# Side-chain edits in a nanobody against a tetratricopeptide repeat protein

The target is a tetratricopeptide repeat protein from an Atribacteria bacterium: MKALDLATSSSSPPSGNTGIIIYLNTRIGYIYYEKKKYSQAIKYLEKAEVMSPHYLEAVYYLGLSYDKIGEKEKARKFLSRVIELAPQSEFAQEAEKKLKKFE

The starting nanobody, numbered sequentially rather than by an antibody scheme, is: EVQLLESGGGLVQPGGSLRLSCAASGREFFIFQVGWFRQAPGKGREFVATIDPFGGTTYYGDSVKGRFTISRDNSKNTAYLQMNSLRAEDTAVYYCAAWDLAVASSVTLKYVSYWGQGTQVTVSS

Folding the sequences together gives this model.
């Protein structure tokens, strides 16, 4: 911790560092999902998804969260996107399992 | 809503040290990026340091890099700024800042969601 960021050269944090914002919102959303606070999870996961519609972890947990609050069509939309974007990923495998239960 | 309460300011000699604290209340602390800005008389607010919600990534302004360390303890809803090797030019009001990352598009002054009231740090012989 103490020396970790001594190498930073900026007098302010990077104003356009969207990657870290996407990652942090996804992490916060995941924590709310694990706490079964699905509406809060959606708030943070949607921020990440809006900033990067291809960020698989956020899209996956957004789909799961919508399923948990009974929004089946939105859940299907996001889980299908995971499969479309990365069909060979572990996220896609889990999304396929979930979607079969919708049928 | 959210309140941020700074403490630990005061008068110190050049080369000395101070530790500022920022205690947060009102909402869960782990959802916030937290940081410090400072404002010297007649100047705008200058970025000092920021730390991510989980403590993994920190950033520092060039003028304080190597001398100041930001940290947080989420179990105590508190962030800290350890200030070492203090100089006269560090004299300022120090403000705790928090960003709600669901709202902020970047970790900059423009997107600060909540401000503390400020604590005075004076470095003088």
């Amino acid at each position: 911790m103490k020396a970790l960021d001594l190498a930073t050269s900026s007098s302010s944090p990077p104003s356009g560092n969207t990657g870290i914002i996407i990652y942090l919102n996804t992490r916060i959303g995941y924590i709310y999902y694990e706490k079964k606070k699905y509406s809060q999870a959606i708030k943070y996961l949607e921020k990440a998804e809006v900033m990067s519609p291809h960020y698989l972890e956020a899209v996956y947990y957004l789909g799961l969260s919508y399923d948990k609050i009974g929004e089946k069509e939105k859940a299907r939309k996001f889980l299908s996107r995971v499969i479309e974007l990365a069909p060979q990923s572990e996220f896609a495998q889990e999304a396929e399992k979930k979607l079969k239960k919708f049928e | 809503e959210v309140q941020l309460l700074e403490s630990g300011g005061g008068l110190v000699q050049p080369g000395g040290s101070l530790r500022l604290s920022c205690a947060a209340s009102g909402r869960e602390f782990f959802i916030f990026q937290v940081g410090w800005f400072r404002q010297a008389p007649g100047k705008g607010r200058e970025f000092v340091a920021t730390i991510d919600p989980f403590g993994g990534t920190t950033y520092y302004g060039d003028s304080v890099k190597g001398r100041f360390t930001i940290s947080r303890d989420n179990s105590k809803n508190t962030a800290y700024l350890q200030m070492n090797s203090l100089r006269a030019e560090d004299t300022a009001v120090y403000y705790c800042a928090a960003w709600d990352l669901a709202v902020a598009s970047s970790v900059t002054l423009k997107y600060v969601s909540y401000w503390g009231q400020g604590t005075q740090v004076t470095v003088s012989s």

Every structure and outcome described here is a computed view of the interface, not a laboratory measurement.

1. T57V/D100G edits two binder loops. T57 in CDR2 only grazes the target's I20, while D100 in CDR3 forms a salt bridge with the target's K43 and a hydrogen bond to its Y44. For predicted binding, the pair is very harmful. The variant cannot be placed reliably on the target. Losing the carboxylate is the likelier cause, although the edits are not separated.

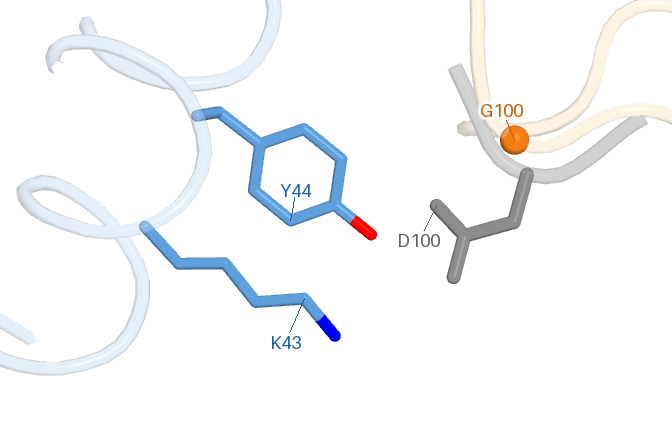
D100G beside target K43 and Y44, with the variant laid onto the earlier pose; in the close-ups the old side chain is gray, the new one orange and the target blue. These views use one predicted model apiece and draw its polar contacts as dashes; the discussion ignores those that don't recur across predictions.

2. A104S/V107F lies in CDR3, where the backbone of A104 hydrogen-bonds to the target's K47 and V107 brushes its P13 and I21. With these edits, predicted affinity rises, and both are carried forward. S104 keeps the backbone bond, and F107 rests against the target's I21 and L24. Binder L101 also reaches target I28, while binder V103 loses its backbone bond to K47. The ring plausibly covers hydrophobic surface that valine could not reach, but neither edit is tested alone.

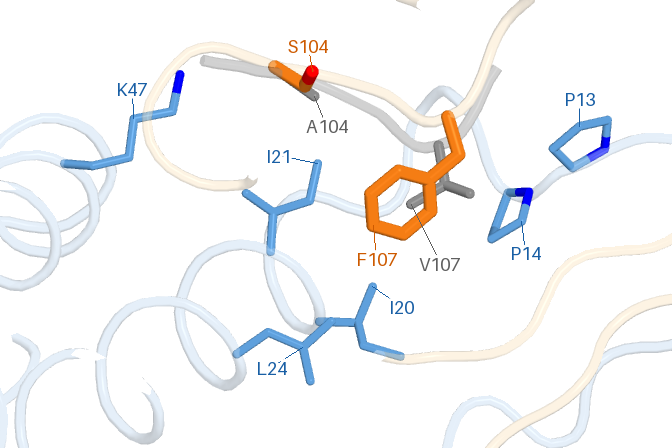
A104S/V107F with target P13, I20, I21, L24 and K47.

3. S106A removes the hydroxyl from a CDR3 serine lying against the target's S15. This binder is predicted to bind about as strongly as the best design so far, and the edit is not kept. Alanine makes the same contact, so the serine hydroxyl appears to add little.

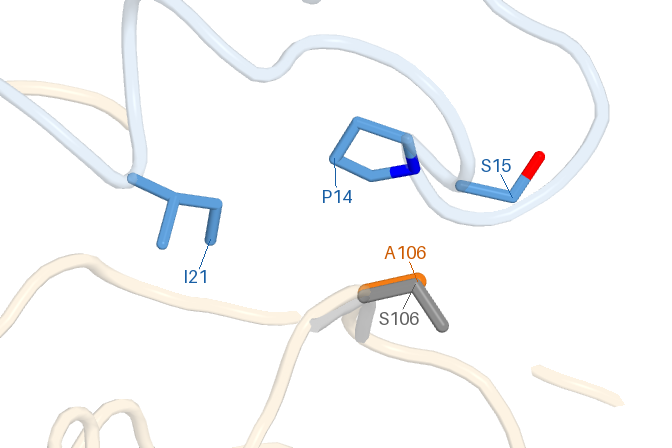
S106A with target P14, S15 and I21.

4. S106T instead adds a methyl group to that serine beside the target's S15. The edit is likely an improvement, and it is carried forward. T106 still touches S15, but the pose shifts, and the backbone bond to the target's K47 passes from binder S104 to A102. The branched side chain may favor a better-fitting loop conformation, though its own contacts do not explain the gain.

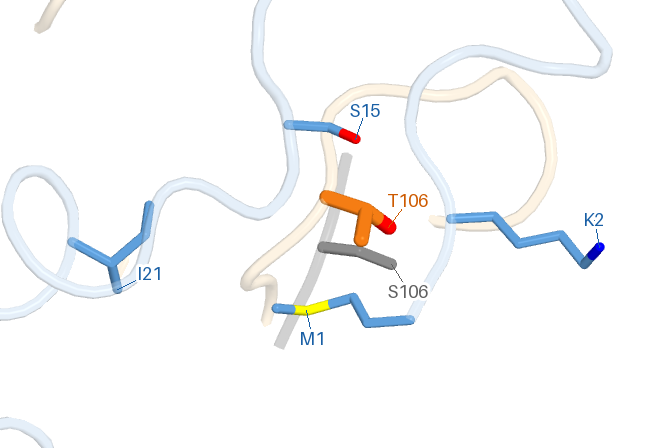
S106T with target M1, K2, S15 and I21.

5. F30R replaces a CDR1 ring that lies across the target's I28, I31, Y32 and K35. The resulting binder should bind far less avidly than the best design so far. R30 gives up that packing and brings a positive charge close to K35. Binder I31 also leaves target Y44, and binder A102 loses its bond to target K47. Lost hydrophobic burial and charge repulsion probably both contribute.

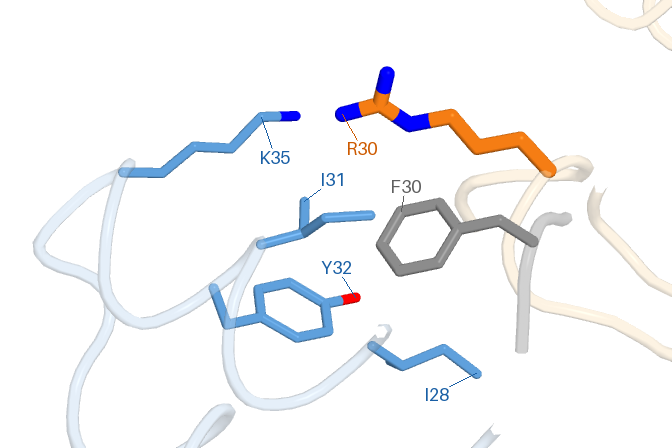
F30R with target I28, I31, Y32 and K35.

6. F107N puts a small amide in place of the CDR3 ring that now rests on the target's I21. The variant is predicted to perform far worse than the best design so far. N107 only skims the target's S15 and I21, and binder F30, L101 and A102 lose contacts with target K35, I28 and K47, respectively. A hydrophobic group here seems to help seat the wider interface.

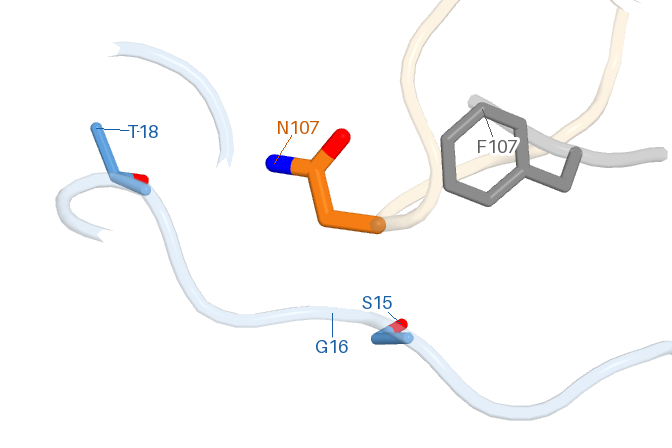
F107N with target S15, G16 and T18, the old binder laid onto the new pose.

7. A102G strips the methyl from a CDR3 residue that sits against the target's K43 and Y44 and bonds through its backbone to K47. For predicted binding, the edit is inconsequential, and it is not kept. G102 makes only glancing contacts, and binder T106 leaves target S15, but binder S104 regains the backbone bond to K47. That exchange may offset the losses.

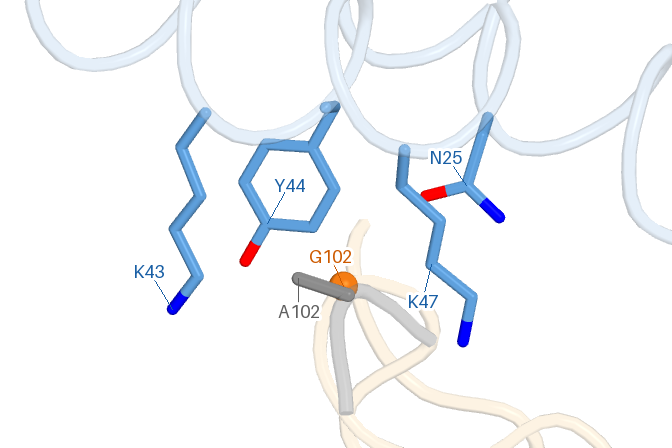
A102G with target N25, K43, Y44 and K47.

8. A102V/V103F enlarges both that alanine, next to the target's K43 and Y44, and a valine that hardly reaches the target's K47. With these edits, predicted affinity falls. V102 keeps the contacts of alanine and F103 gains nothing, while binder D100 loses its salt bridge to K43. Extra bulk may disturb the neighboring ion pair, although either edit could be responsible.

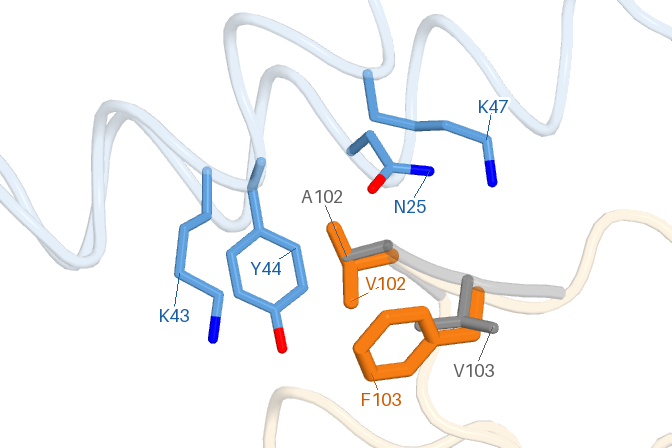
A102V/V103F with target N25, K43, Y44 and K47.

9. T108F/L109W introduces aromatic residues late in CDR3, where T108 has no lasting contact and L109 touches the target's L6. This binder is predicted to bind much more weakly than the best design so far. F108 meets the target's G16 and W109 lies on its P13 rather than L6, while binder A102 and T106 lose their links to target K47 and S15. The rings seem to find new contacts at the expense of the loop's existing fit.

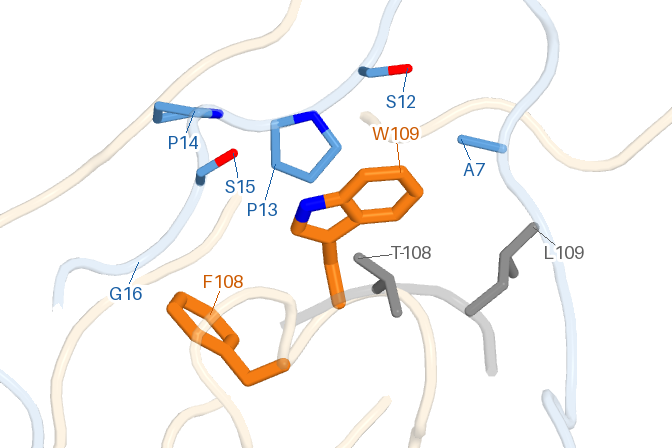
T108F/L109W with target S12, P13, P14, S15 and G16, the old binder laid onto the new pose.

10. F30G/D100I removes both the CDR1 ring covering the target's I28, I31, Y32 and K35 and the CDR3 carboxylate engaging its K43 and Y44. The pair is likely a major setback. No dependable bound arrangement emerges. Glycine cannot cover a hydrophobic patch and isoleucine cannot pair with lysine, so either loss might suffice.

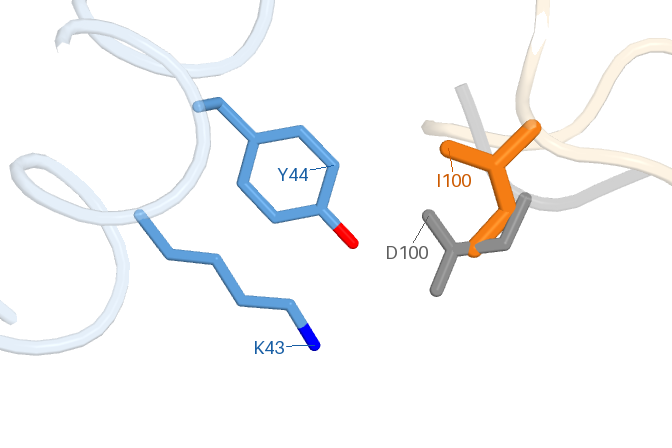
D100I with target K43 and Y44, the variant laid onto the earlier pose.

11. S105F replaces a CDR3 serine that hydrogen-bonds to the target's K47. The binder with this edit should bind far less avidly than the best design so far. F105 lies against the target's K47 and M51, and binder S104 gains a backbone bond to K47. These additions evidently fail to compensate, suggesting that the site favors a small hydrogen-bonding side chain over a bulky ring.

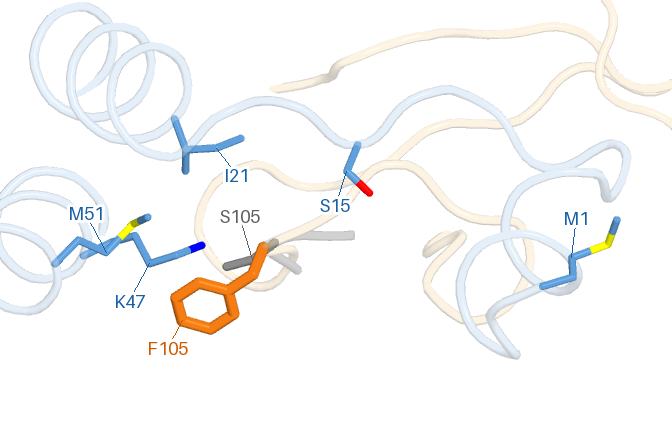
S105F with target S15, I21, K47 and M51.

12. L101E places a charge in CDR3 where leucine nestles against the target's L24 and I28 and bonds through its backbone to N25. The variant is predicted to perform far worse than the best design so far. Its position on the target becomes uncertain. Glutamate could in principle keep the backbone bond, so the probable cost is burying a carboxylate against hydrocarbon side chains.

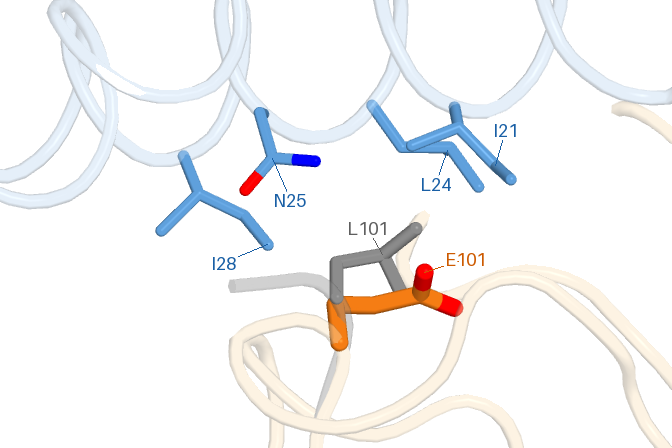
L101E with target I21, L24, N25 and I28.

13. I31L swaps isomers at a CDR1 position touching the target's Y32 and Y44. For predicted binding, the edit is very harmful. L31 reaches both tyrosines, but the pose shifts. Binder E28 loses its packing with target Y32 and its salt bridge to K37, and binder F30 leaves target K35, although binder V103 and S104 gain backbone bonds to target K47. The branching of isoleucine may be what keeps its CDR1 neighbors aligned.

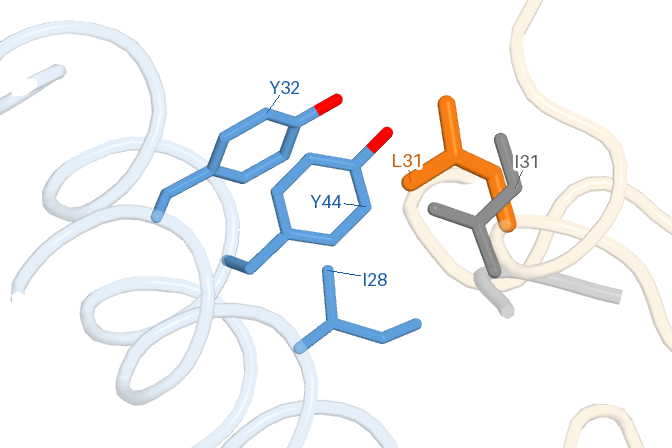
I31L with target I28, Y32 and Y44.

14. P53V/A102W alters a CDR2 proline resting on the target's L24 and the CDR3 alanine beside its K43, Y44 and K47. With these edits, predicted affinity falls sharply. The complex has no well-defined arrangement. Tryptophan may be too large for its site, or CDR2 may need the rigidity of proline; this variant cannot distinguish the two.

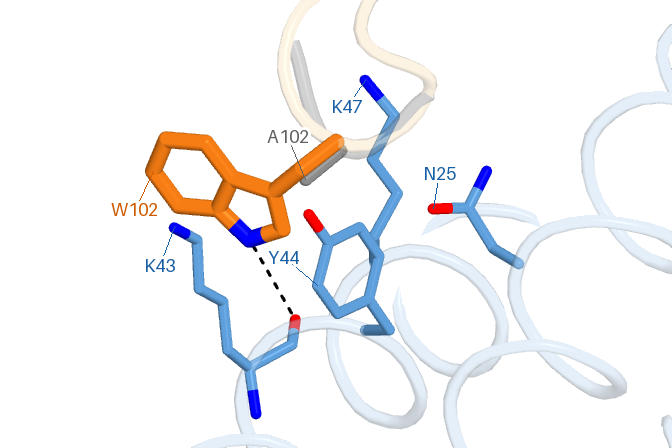
A102W with target N25, K43, Y44 and K47.

15. F30D/T50S changes the CDR1 ring on the target's I28, I31, Y32 and K35, along with a CDR2 threonine touching its P13. This binder is predicted to bind much more weakly than the best design so far. Again it finds no reliable placement. The share of T50S is unknown, but since position 30 fares badly with either charge, the missing ring is the likelier cause.

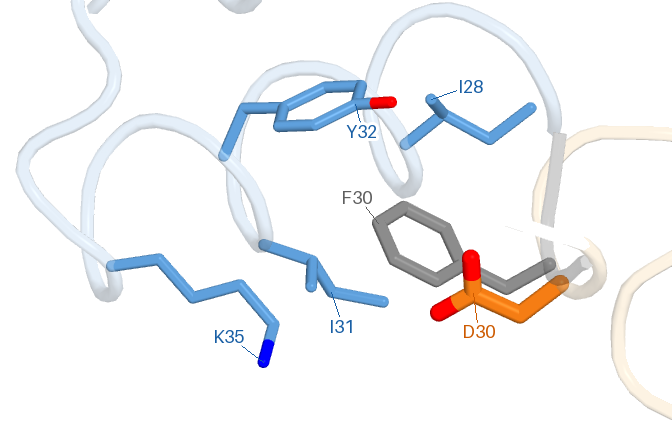
F30D with target I28, I31, Y32 and K35, the variant laid onto the earlier pose.

16. A102V/T106S enlarges the alanine beside the target's K43 and Y44 and returns the threonine at its S15 to serine. The pair is likely a major setback. V102 keeps its contacts, but the pose shifts and S106 merely brushes the target's I21. Binder D100 loses both K43 and Y44, and binder F30 loses target K35, despite new contacts from binder Y59, S104 and F107. Both variants containing V102 break the D100 salt bridge, which hints at crowding, and undoing S106T probably adds to the cost.

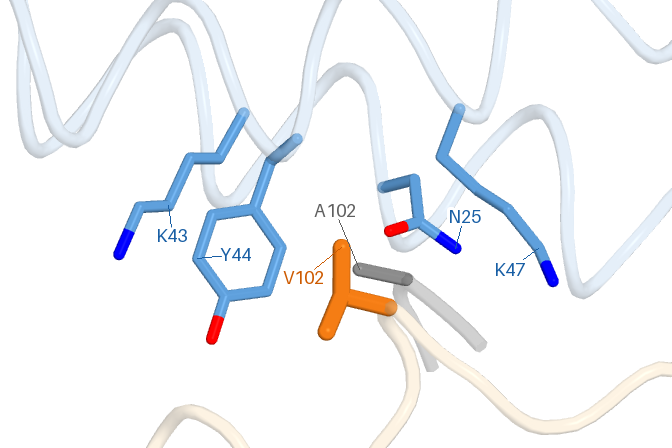
A102V with target N25, K43, Y44 and K47.

17. E28F replaces a CDR1 glutamate that lies against the target's Y32, hydrogen-bonds to it and forms a salt bridge with its K37. The binder with this edit should bind far less avidly than the best design so far. F28 touches both residues but can make neither polar bond. Binder F30 also loses target Y32 and K35, and binder I31 loses target Y44, so the carboxylate appears to hold CDR1 in place.

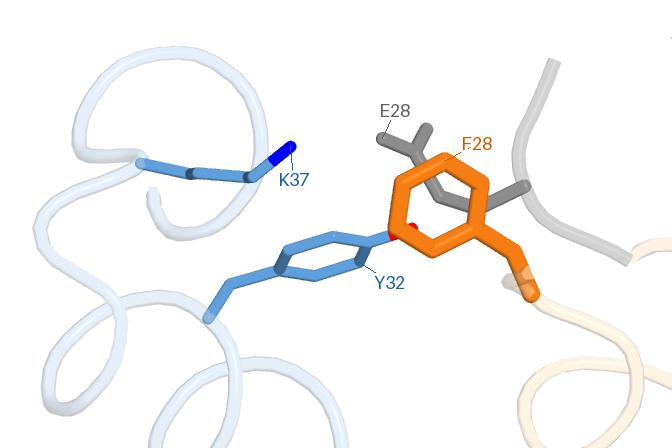
E28F with target Y32 and K37.

18. Y59I exchanges a CDR2 tyrosine lying on the target's P13 and P14 for an aliphatic residue. The variant is predicted to perform on par with the best design so far, and it is not kept. I59 touches the target's S11, S12 and P13, suggesting that this loop accepts nonpolar contact of more than one shape.

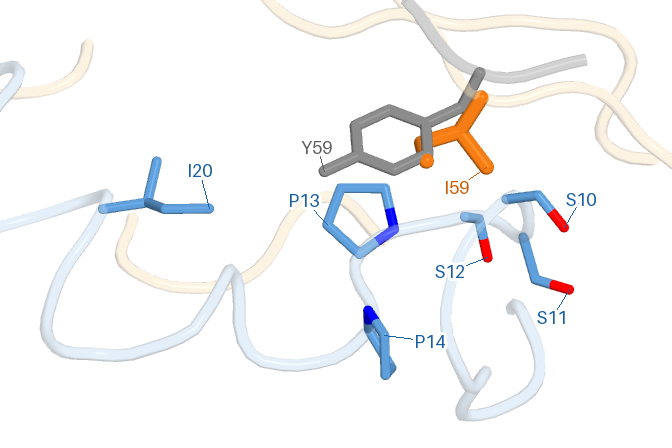
Y59I with target S11, S12, P13 and P14.

19. S105G removes the CDR3 side chain that hydrogen-bonds to the target's K47. For predicted binding, the edit is harmful. G105 only grazes the target's G16, I21 and K47, and binder A102 also loses its backbone bond to K47. Because both glycine and phenylalanine fare worse than serine, the hydroxyl itself probably matters.

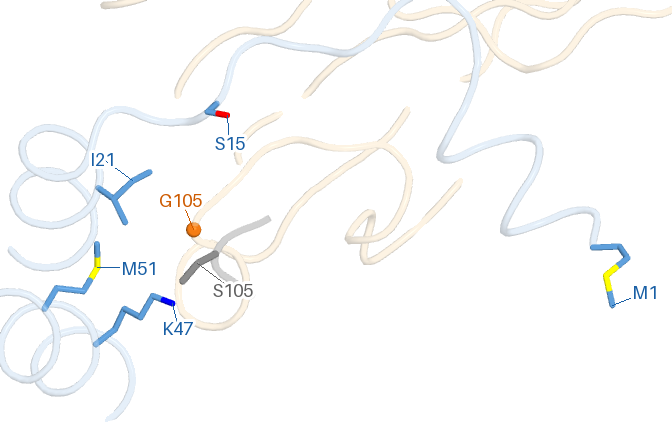
S105G with target G16's neighbor S15 and target I21, K47 and M51.

The best design overall is the variant from paragraph 4, carrying A104S/S106T/V107F. It has a confidently modelled interface and is predicted to bind far better than the starting nanobody. Its sequence is: EVQLLESGGGLVQPGGSLRLSCAASGREFFIFQVGWFRQAPGKGREFVATIDPFGGTTYYGDSVKGRFTISRDNSKNTAYLQMNSLRAEDTAVYYCAAWDLAVSSTFTLKYVSYWGQGTQVTVSS

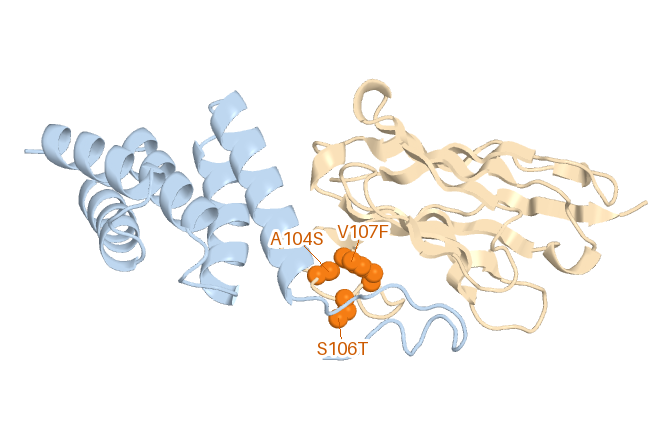
The final complex, with the target pale blue, the binder pale orange and the side chains that differ from the start as orange spheres.

The predictions favor a binder that covers the target's hydrophobic helical surface with nonpolar side chains: F30 over target I28, I31 and Y32, L101 over L24 and I28, and F107 over I21. Binder P53 and F54 also lie on this surface, though neither is tested alone. Shape counts as well, with isoleucine preferred to leucine at binder position 31, against the target's Y32 and Y44.

Around that surface, the predictions favor polar partners for the target's lysines and tyrosines: E28 for Y32 and K37, S105 for K47 and, judging from paired edits, D100 for K43 and Y44. Binder position 102 does best when small and 106 as threonine, while 59 tolerates isoleucine. They disfavor charged or polar replacements at 30, 101 and 107, aromatic rings in place of the polar groups at 28 and 105, and added bulk at 108 and 109 together.